Tuning a minibinder against a HicB family antitoxin

The surface this binder covers is a patchwork of helix, strand and loop, where exposed isoleucines, alanines and a methionine lie among many glutamates. It belongs to a HicB family antitoxin from a type II toxin-antitoxin system of Eubacteriales.

Target sequence: MKENYVYPAVFTKTEQGNIEITFLDFPEIIAEASSTDEALKTAQEALAISILGYLEEKRELPEASFLMEGVIYIQVWMPFFKNMAKEVYVRKSVTIPEWLDILAKKNSVNYSAALVKGIKSELGIEN

Starting binder, 64 residues: NIEEFLRSLSKEERAKLREELIPLLRELHKEFRKNMYGEDASEIIEEIWFGQKILRELRRIEAQ

Predicted complex (target, then binder):
Amino acid sequence: MKENYVYPAVFTKTEQGNIEITFLDFPEIIAEASSTDEALKTAQEALAISILGYLEEKRELPEASFLMEGVIYIQVWMPFFKNMAKEVYVRKSVTIPEWLDILAKKNSVNYSAALVKGIKSELGIEN
Amino acid sequence: NIEEFLRSLSKEERAKLREELIPLLRELHKEFRKNMYGEDASEIIEEIWFGQKILRELRRIEAQ
């Protein structure tokens, strides 16, 4: 699986002042946001969700269209989204050394992902 | 099977379903934005996938 995907989106201002988000290559994506800042985040999430759906159904992804103007290219990094659809997560309270917490925060470590990886390693589960 | 169900509907019934799905999908993406790090994220994703699958099938039927 590729880690990064880039597809062109079209942002269209509605009469209510919202932003409609559509993708040339994914006509079934229909999303809306209230500001440009939120539109970028919503576009990334919507694209990632659809890519996950294609992969779950083992469908071949469309080739990305290329346009010189009128589009905003949206990049998604799939490892961030990879497991959101499949797994039931439980909350756990854990304690780690302060020096490790400082380094983890500084390096943007995903604590939940690190914990899952560590537990899988202890159990001998590679994936 | 979804394709069989959709083909059993009239043209007007399919058009109404499409009209209802559009605002539903917009709302689902808003709900995902609020809940993406929460316990409900996977359920919201599956609802989005189902709605999108219906739209894809409706588009396929319409193109025939």

The binder meets the target through its second and third helices and the loop between them. Each trial mutates the best binder so far, called the reference, and the contact partners named are always target residues. All structures and binding outcomes here are computational estimates, and none has been measured.

Trial 1. F32Y and R33N alter helix 2, where Phe32 rests against the target's Glu45, Ile49 and Met84, and Arg33 forms salt bridges with Glu38 and Glu45. Predicted affinity for the target worsens. Tyr32 keeps the old ring's partners, but Asn33 offers only a hydrogen bond to Glu45, so lost charge pairing is the likely cost.

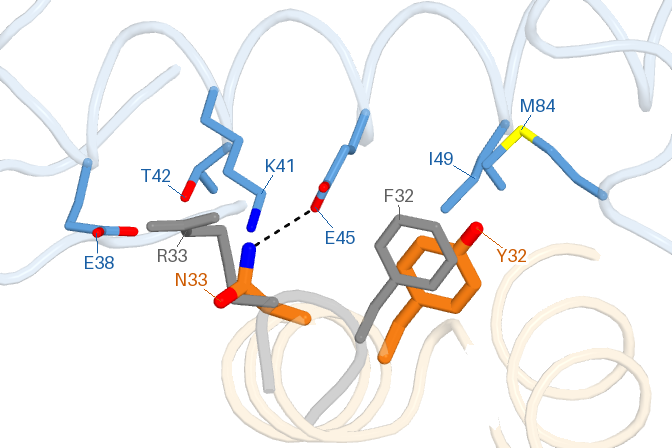
F32Y and R33N near target Glu38, Glu45, Ile49 and Met84, with old side chains gray, new ones orange and target residues blue. Here and below, any dashes link polar atoms that lie close in one sampled model; the discussion ignores those that don't recur across predictions.

Trial 2. L25I and F32H replace Leu25, which touches target Ile30, and the Phe32 ring. The mutant should bind less avidly than the reference. Ile25 still reaches Ile30, while His32 hydrogen-bonds to Glu45 but loses Met84. A smaller, more polar ring may cover this greasy patch less well.

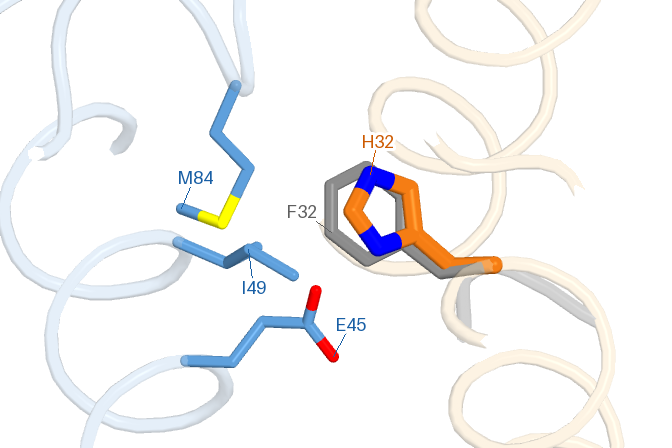
F32H beside target Glu45, Ile49 and Met84, with the old binder laid onto the new pose.

Trial 3. F32Y is now paired with M36R in the loop, where Met36 lies against target Glu45, Phe80 and Met84. The complex is likely tighter, and this design becomes the reference. Tyr32 preserves the ring's contacts, and Arg36 only grazes Glu45 and Asn127. Binder Tyr37 gains contact with Lys120 and a hydrogen bond to the Asn127 backbone. A resettled loop and extra positive charge near an acidic surface may both help.

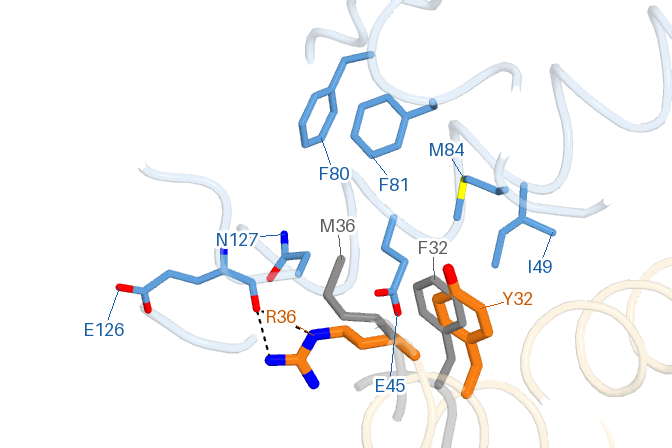
F32Y and M36R with target Glu45, Ile49, Phe80, Met84 and Asn127.

Trial 4. R33S and Y37G change Arg33, paired with target Glu38 and Glu45, and Tyr37, which meets Lys120 and Asn127. The modelled association is weaker than the reference's. Ser33 hydrogen-bonds to Glu45, and Gly37 just brushes Lys86. Binder Arg36 picks up a salt bridge to Glu45, apparently too little to replace two long side chains.

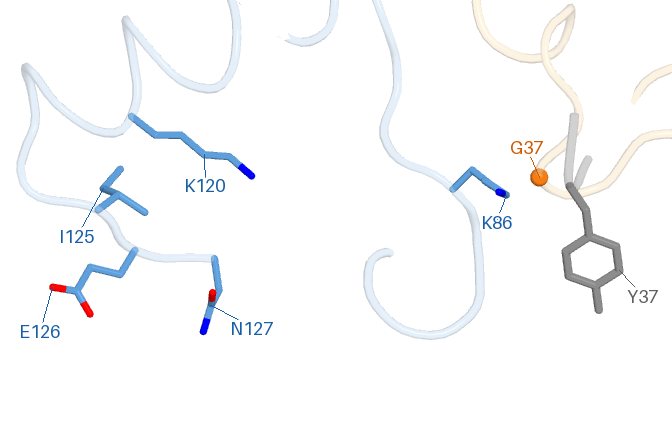
Y37G with target Lys86, Lys120 and Asn127.

Trial 5. Y37L revisits that loop tyrosine, while I48V changes a helix 3 residue resting on target Ile49. Computed affinity falls. Val48 still touches Ile49, but Leu37 finds no lasting partner, suggesting that it lacks the reach and hydrogen bonding that tyrosine supplies.

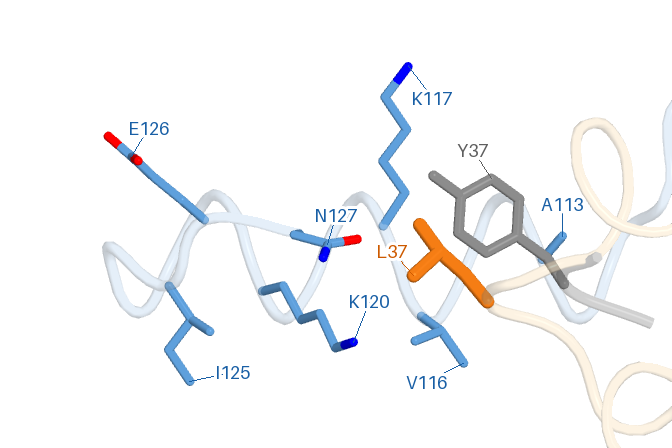
Y37L with target Ala113, Val116, Lys120 and Asn127.

Trial 6. Y32V and R56Y replace Tyr32, on target Glu45, Ile49 and Met84, and helix 3's Arg56, which pairs with Glu28 and Glu57. The mutant should bind far less avidly than the reference. Val32 retains only Ile49, and Tyr56 leans on Glu28 without a salt bridge. Packing and charge attraction probably suffer together.

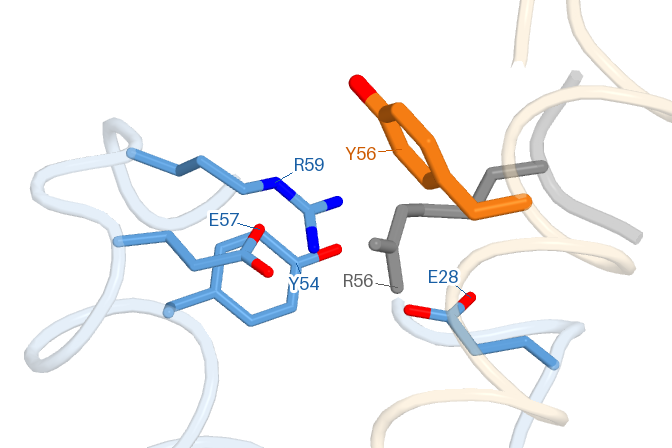
R56Y with target Glu28, Tyr54, Glu57 and Arg59.

Trial 7. I22L and H29W sit in helix 2, where Ile22 touches target Ile30 and His29 lies over Ala31 and Ala46. The complex is likely much looser than the reference's. Leu22 keeps Ile30, and Trp29 extends to Ile49, which binder Ile48 no longer touches. The bulky indole may crowd the neighboring helix.

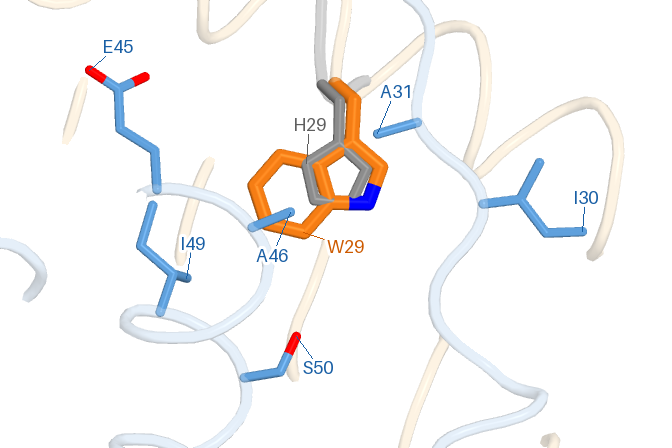
H29W with target Ala31, Ala46 and Ile49.

Trial 8. I22M and R33P change the same isoleucine on target Ile30 and the arginine bridging Glu38 and Glu45. This variant's predicted hold is weaker than the reference's. Met22 maintains its contact, but Pro33 scarcely reaches Glu45. Proline removes the charge and may also distort the helix.

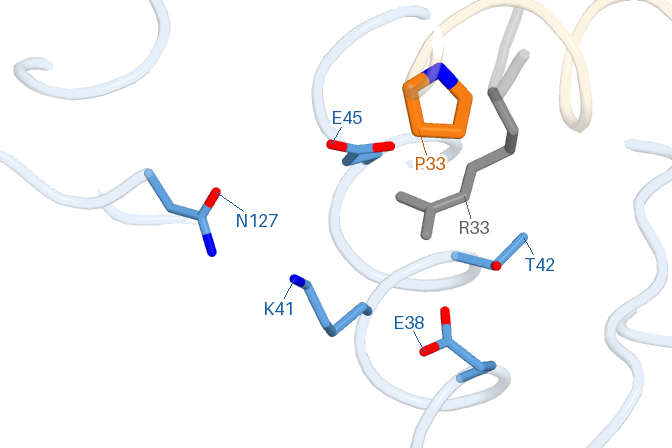
R33P with target Glu38, Lys41, Thr42 and Glu45.

Trial 9. R26L and Q52W replace helix 2's Arg26, paired with target Glu20 and Glu32, and helix 3's Gln52, which touches Glu28 and hydrogen-bonds to Ser50. Predicted affinity drops sharply. Leu26 lies along Ile30, Ala31 and Glu32, and Trp52 spreads onto Ile29, Ala46 and Ile49. The wider packing seemingly cannot repay the lost polar bonds.

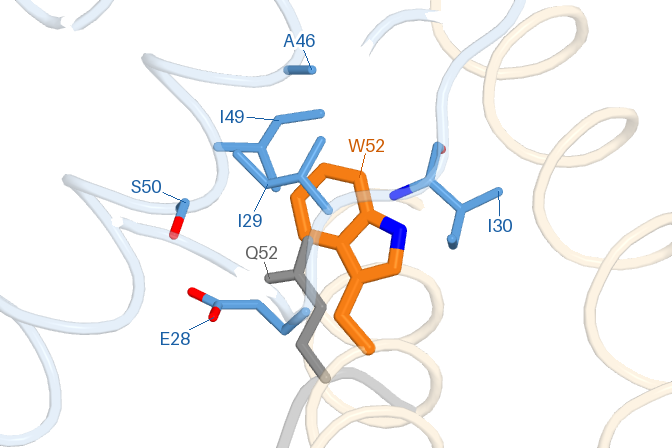
Q52W with target Glu28, Ile29, Ala46, Ile49 and Ser50.

Trial 10. Y32Q and R56G exchange the ring over target Glu45, Ile49 and Met84 and the arginine paired with Glu28 and Glu57. The mutant should bind much less avidly than the reference. Gln32 holds only Ile49, and Gly56 hardly meets Glu28. As in trial 6, both losses probably matter, though their shares cannot be separated.

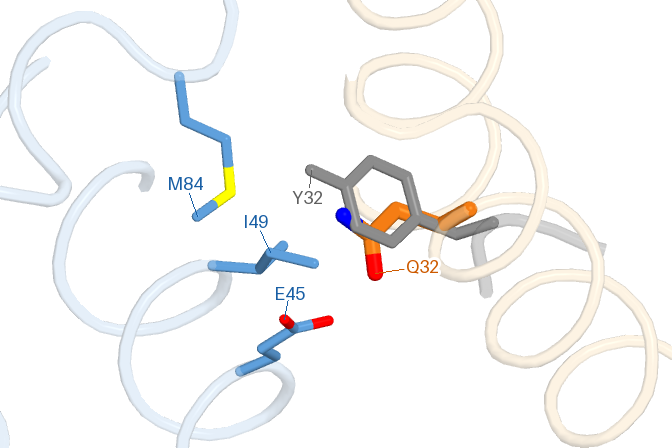
Y32Q with target Glu45, Ile49 and Met84.

Trial 11. Y37I and K53L alter Tyr37, against target Lys120 and Asn127, and helix 3's Lys53, which skims Glu57. The complex is likely far looser than the reference's. Neither new residue makes a stable contact, the binder shifts, and salt bridges to target Glu32 and Glu57 disappear. Losing a loop anchor along with a positive charge may unseat it.

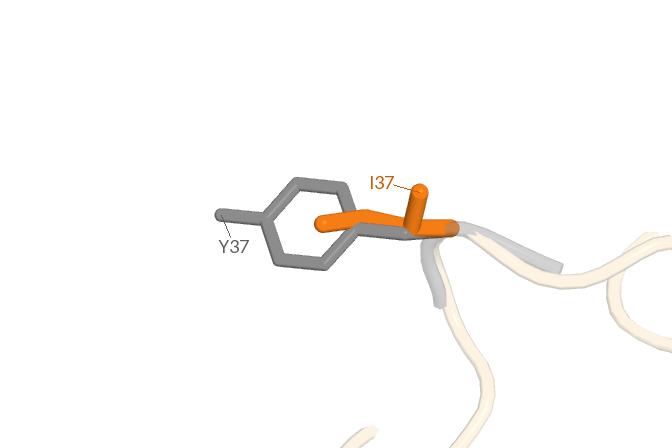
Y37I with the old binder laid onto the new pose and no target residue near enough to draw.

Trial 12. R26K and E46K change the arginine paired with target Glu20 and Glu32 and a helix 3 glutamate with no regular partner. The modelled association is stronger, making this the new reference. Lys26 keeps both salt bridges and adds packing against Glu20 and Ala31, while Lys46 only brushes Ala85. Either a closer fit at position 26 or a more positive binder could explain the gain.

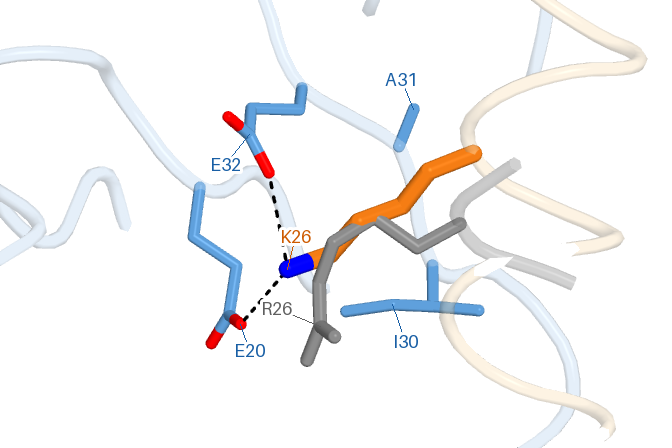
R26K with target Glu20, Ile30, Ala31 and Glu32.

Trial 13. E39G and Q52E replace the loop's Glu39, against target Tyr89, and Gln52, against Glu28. Predicted affinity is about the same, so the reference stays. The Gly39 backbone hydrogen-bonds to Ser112, and Glu52 to Ser50. These bonds may offset the lost packing and the placing of an acid beside Glu28.

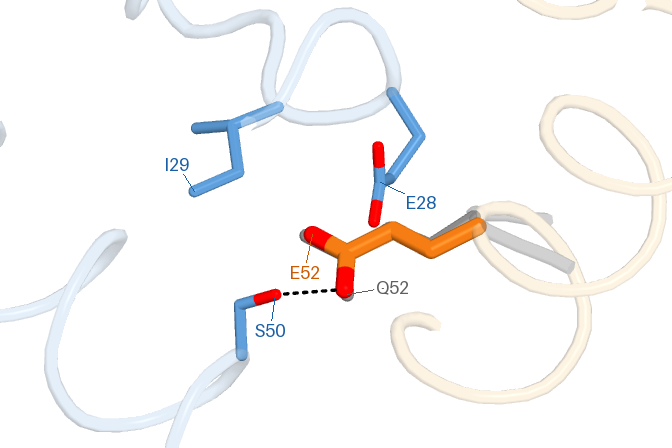
Q52E with target Glu28, Ile29 and Ser50.

Trial 14. I22Y and Y32E change Ile22, now only grazing target Ile30, and Tyr32, on Glu45, Ile49 and Met84. The mutant should bind less avidly than the reference. Tyr22 settles against Ile30, but Glu32 loses Met84 and sits close to Glu45, where like charges probably repel.

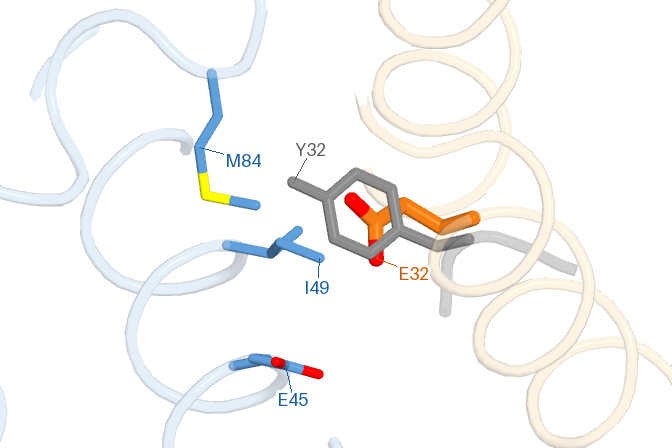
Y32E with target Glu45, Ile49 and Met84.

Trial 15. R33E and K34P alter Arg33, the partner of target Glu38 and Glu45, and its helix 2 neighbor Lys34, which has no consistent contact. The complex is likely looser than the reference's. Glu33 hydrogen-bonds to target Ser34 but faces the like charge of Glu38. Charge reversal and a helix strained by proline are both plausible causes.

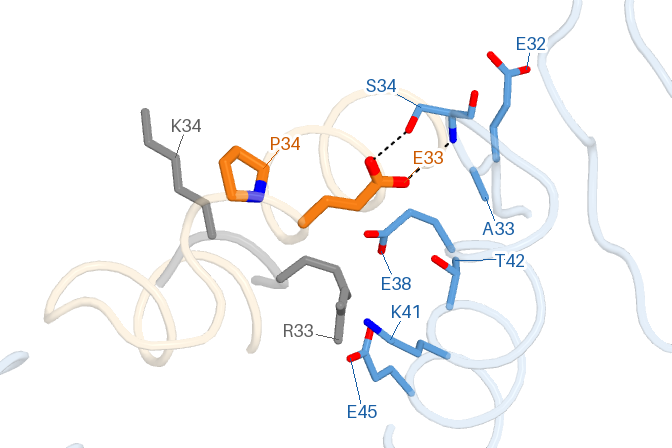
R33E and K34P with target Ser34, Glu38 and Glu45.

Trial 16. K26L and R56N replace Lys26, paired with target Glu20 and Glu32, and Arg56, paired with Glu28. This variant's expected grip is far weaker than the reference's. Leu26 and Asn56 preserve most of the packing but none of those salt bridges, which points to charge as what these sites need.

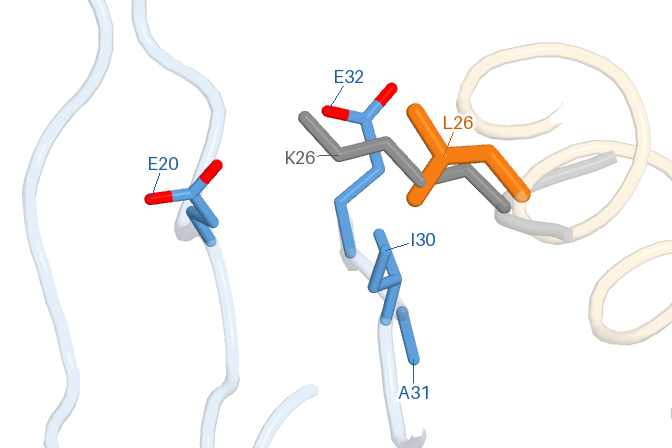
K26L with target Glu20, Ile30, Ala31 and Glu32.

Trial 17. R33K and I45L swap the arginine spanning target Glu38 and Glu45 and helix 3's Ile45, which covers Ile49, Met84 and Ala85. Computed affinity declines. Leu45 keeps those partners, though binder Trp49 loses its packing on Ile49. Lys33 pairs with Glu38 and hydrogen-bonds to Thr42 but misses Glu45, so bridging both acids may take arginine's broad tip.

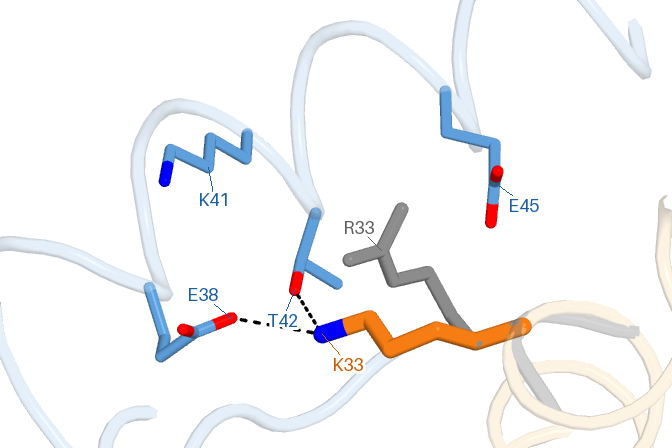
R33K with target Glu38, Thr42 and Glu45.

Trial 18. E39V and Q52Y change the residues resting on target Tyr89 and Glu28, respectively. The mutant should bind far less avidly than the reference. Val39 has no dependable contact, while Tyr52 extends to Ile29, Ile49 and Ser50. Binder Tyr32 loses Ile49 and binder Arg36 its salt bridge to Glu45, perhaps because the added ring or altered loop disturbs the fit.

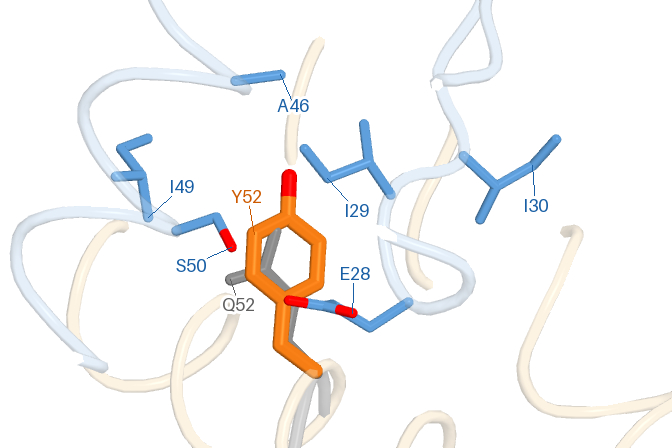
Q52Y with target Glu28, Ile29, Ile49 and Ser50, the old binder laid onto the new pose.

The best design overall comes from trial 12. It carries R26K, F32Y, M36R and E46K, and is predicted to bind far better than the starting design, with a confidently modelled interface.

Final binder: NIEEFLRSLSKEERAKLREELIPLLKELHKEYRKNRYGEDASEIIKEIWFGQKILRELRRIEAQ

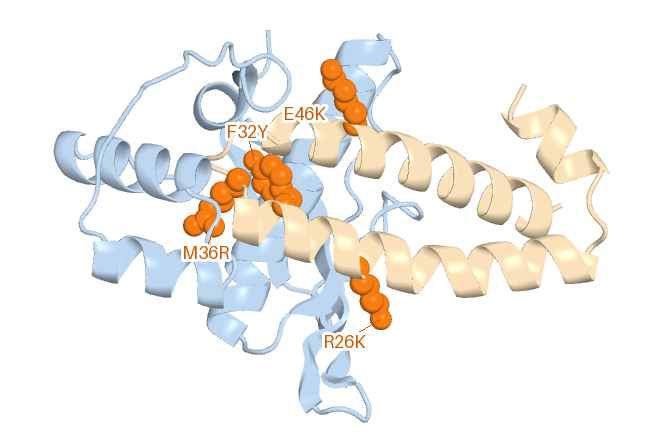
The whole final complex, with the target pale blue, the binder pale orange and side chains that differ from the start as orange spheres.

For this target, the predictions favor a hydrophobic center flanked by positive charge. In the center, binder Tyr32, Ile45, Ile48 and Trp49 gather around target Ile49, and position 32 does best with a phenylalanine or tyrosine ring that also reaches Met84. Around it, they favor lysine or arginine at binder position 26 for target Glu20 and Glu32, arginine at 33 for Glu38 and Glu45, and arginine at 56 for Glu28. Tyrosine at 37 appears to anchor the loop, ending up against target Ala113, Val116 and Asn127.

The predictions disfavor removing those charges, placing acids at binder positions 32 or 33, shrinking Tyr37 or putting proline in helix 2. They also go against tryptophan at 29 and large aromatics at 52, even though these touch more of the target. Because mutations come in pairs throughout, each single-position preference remains an inference.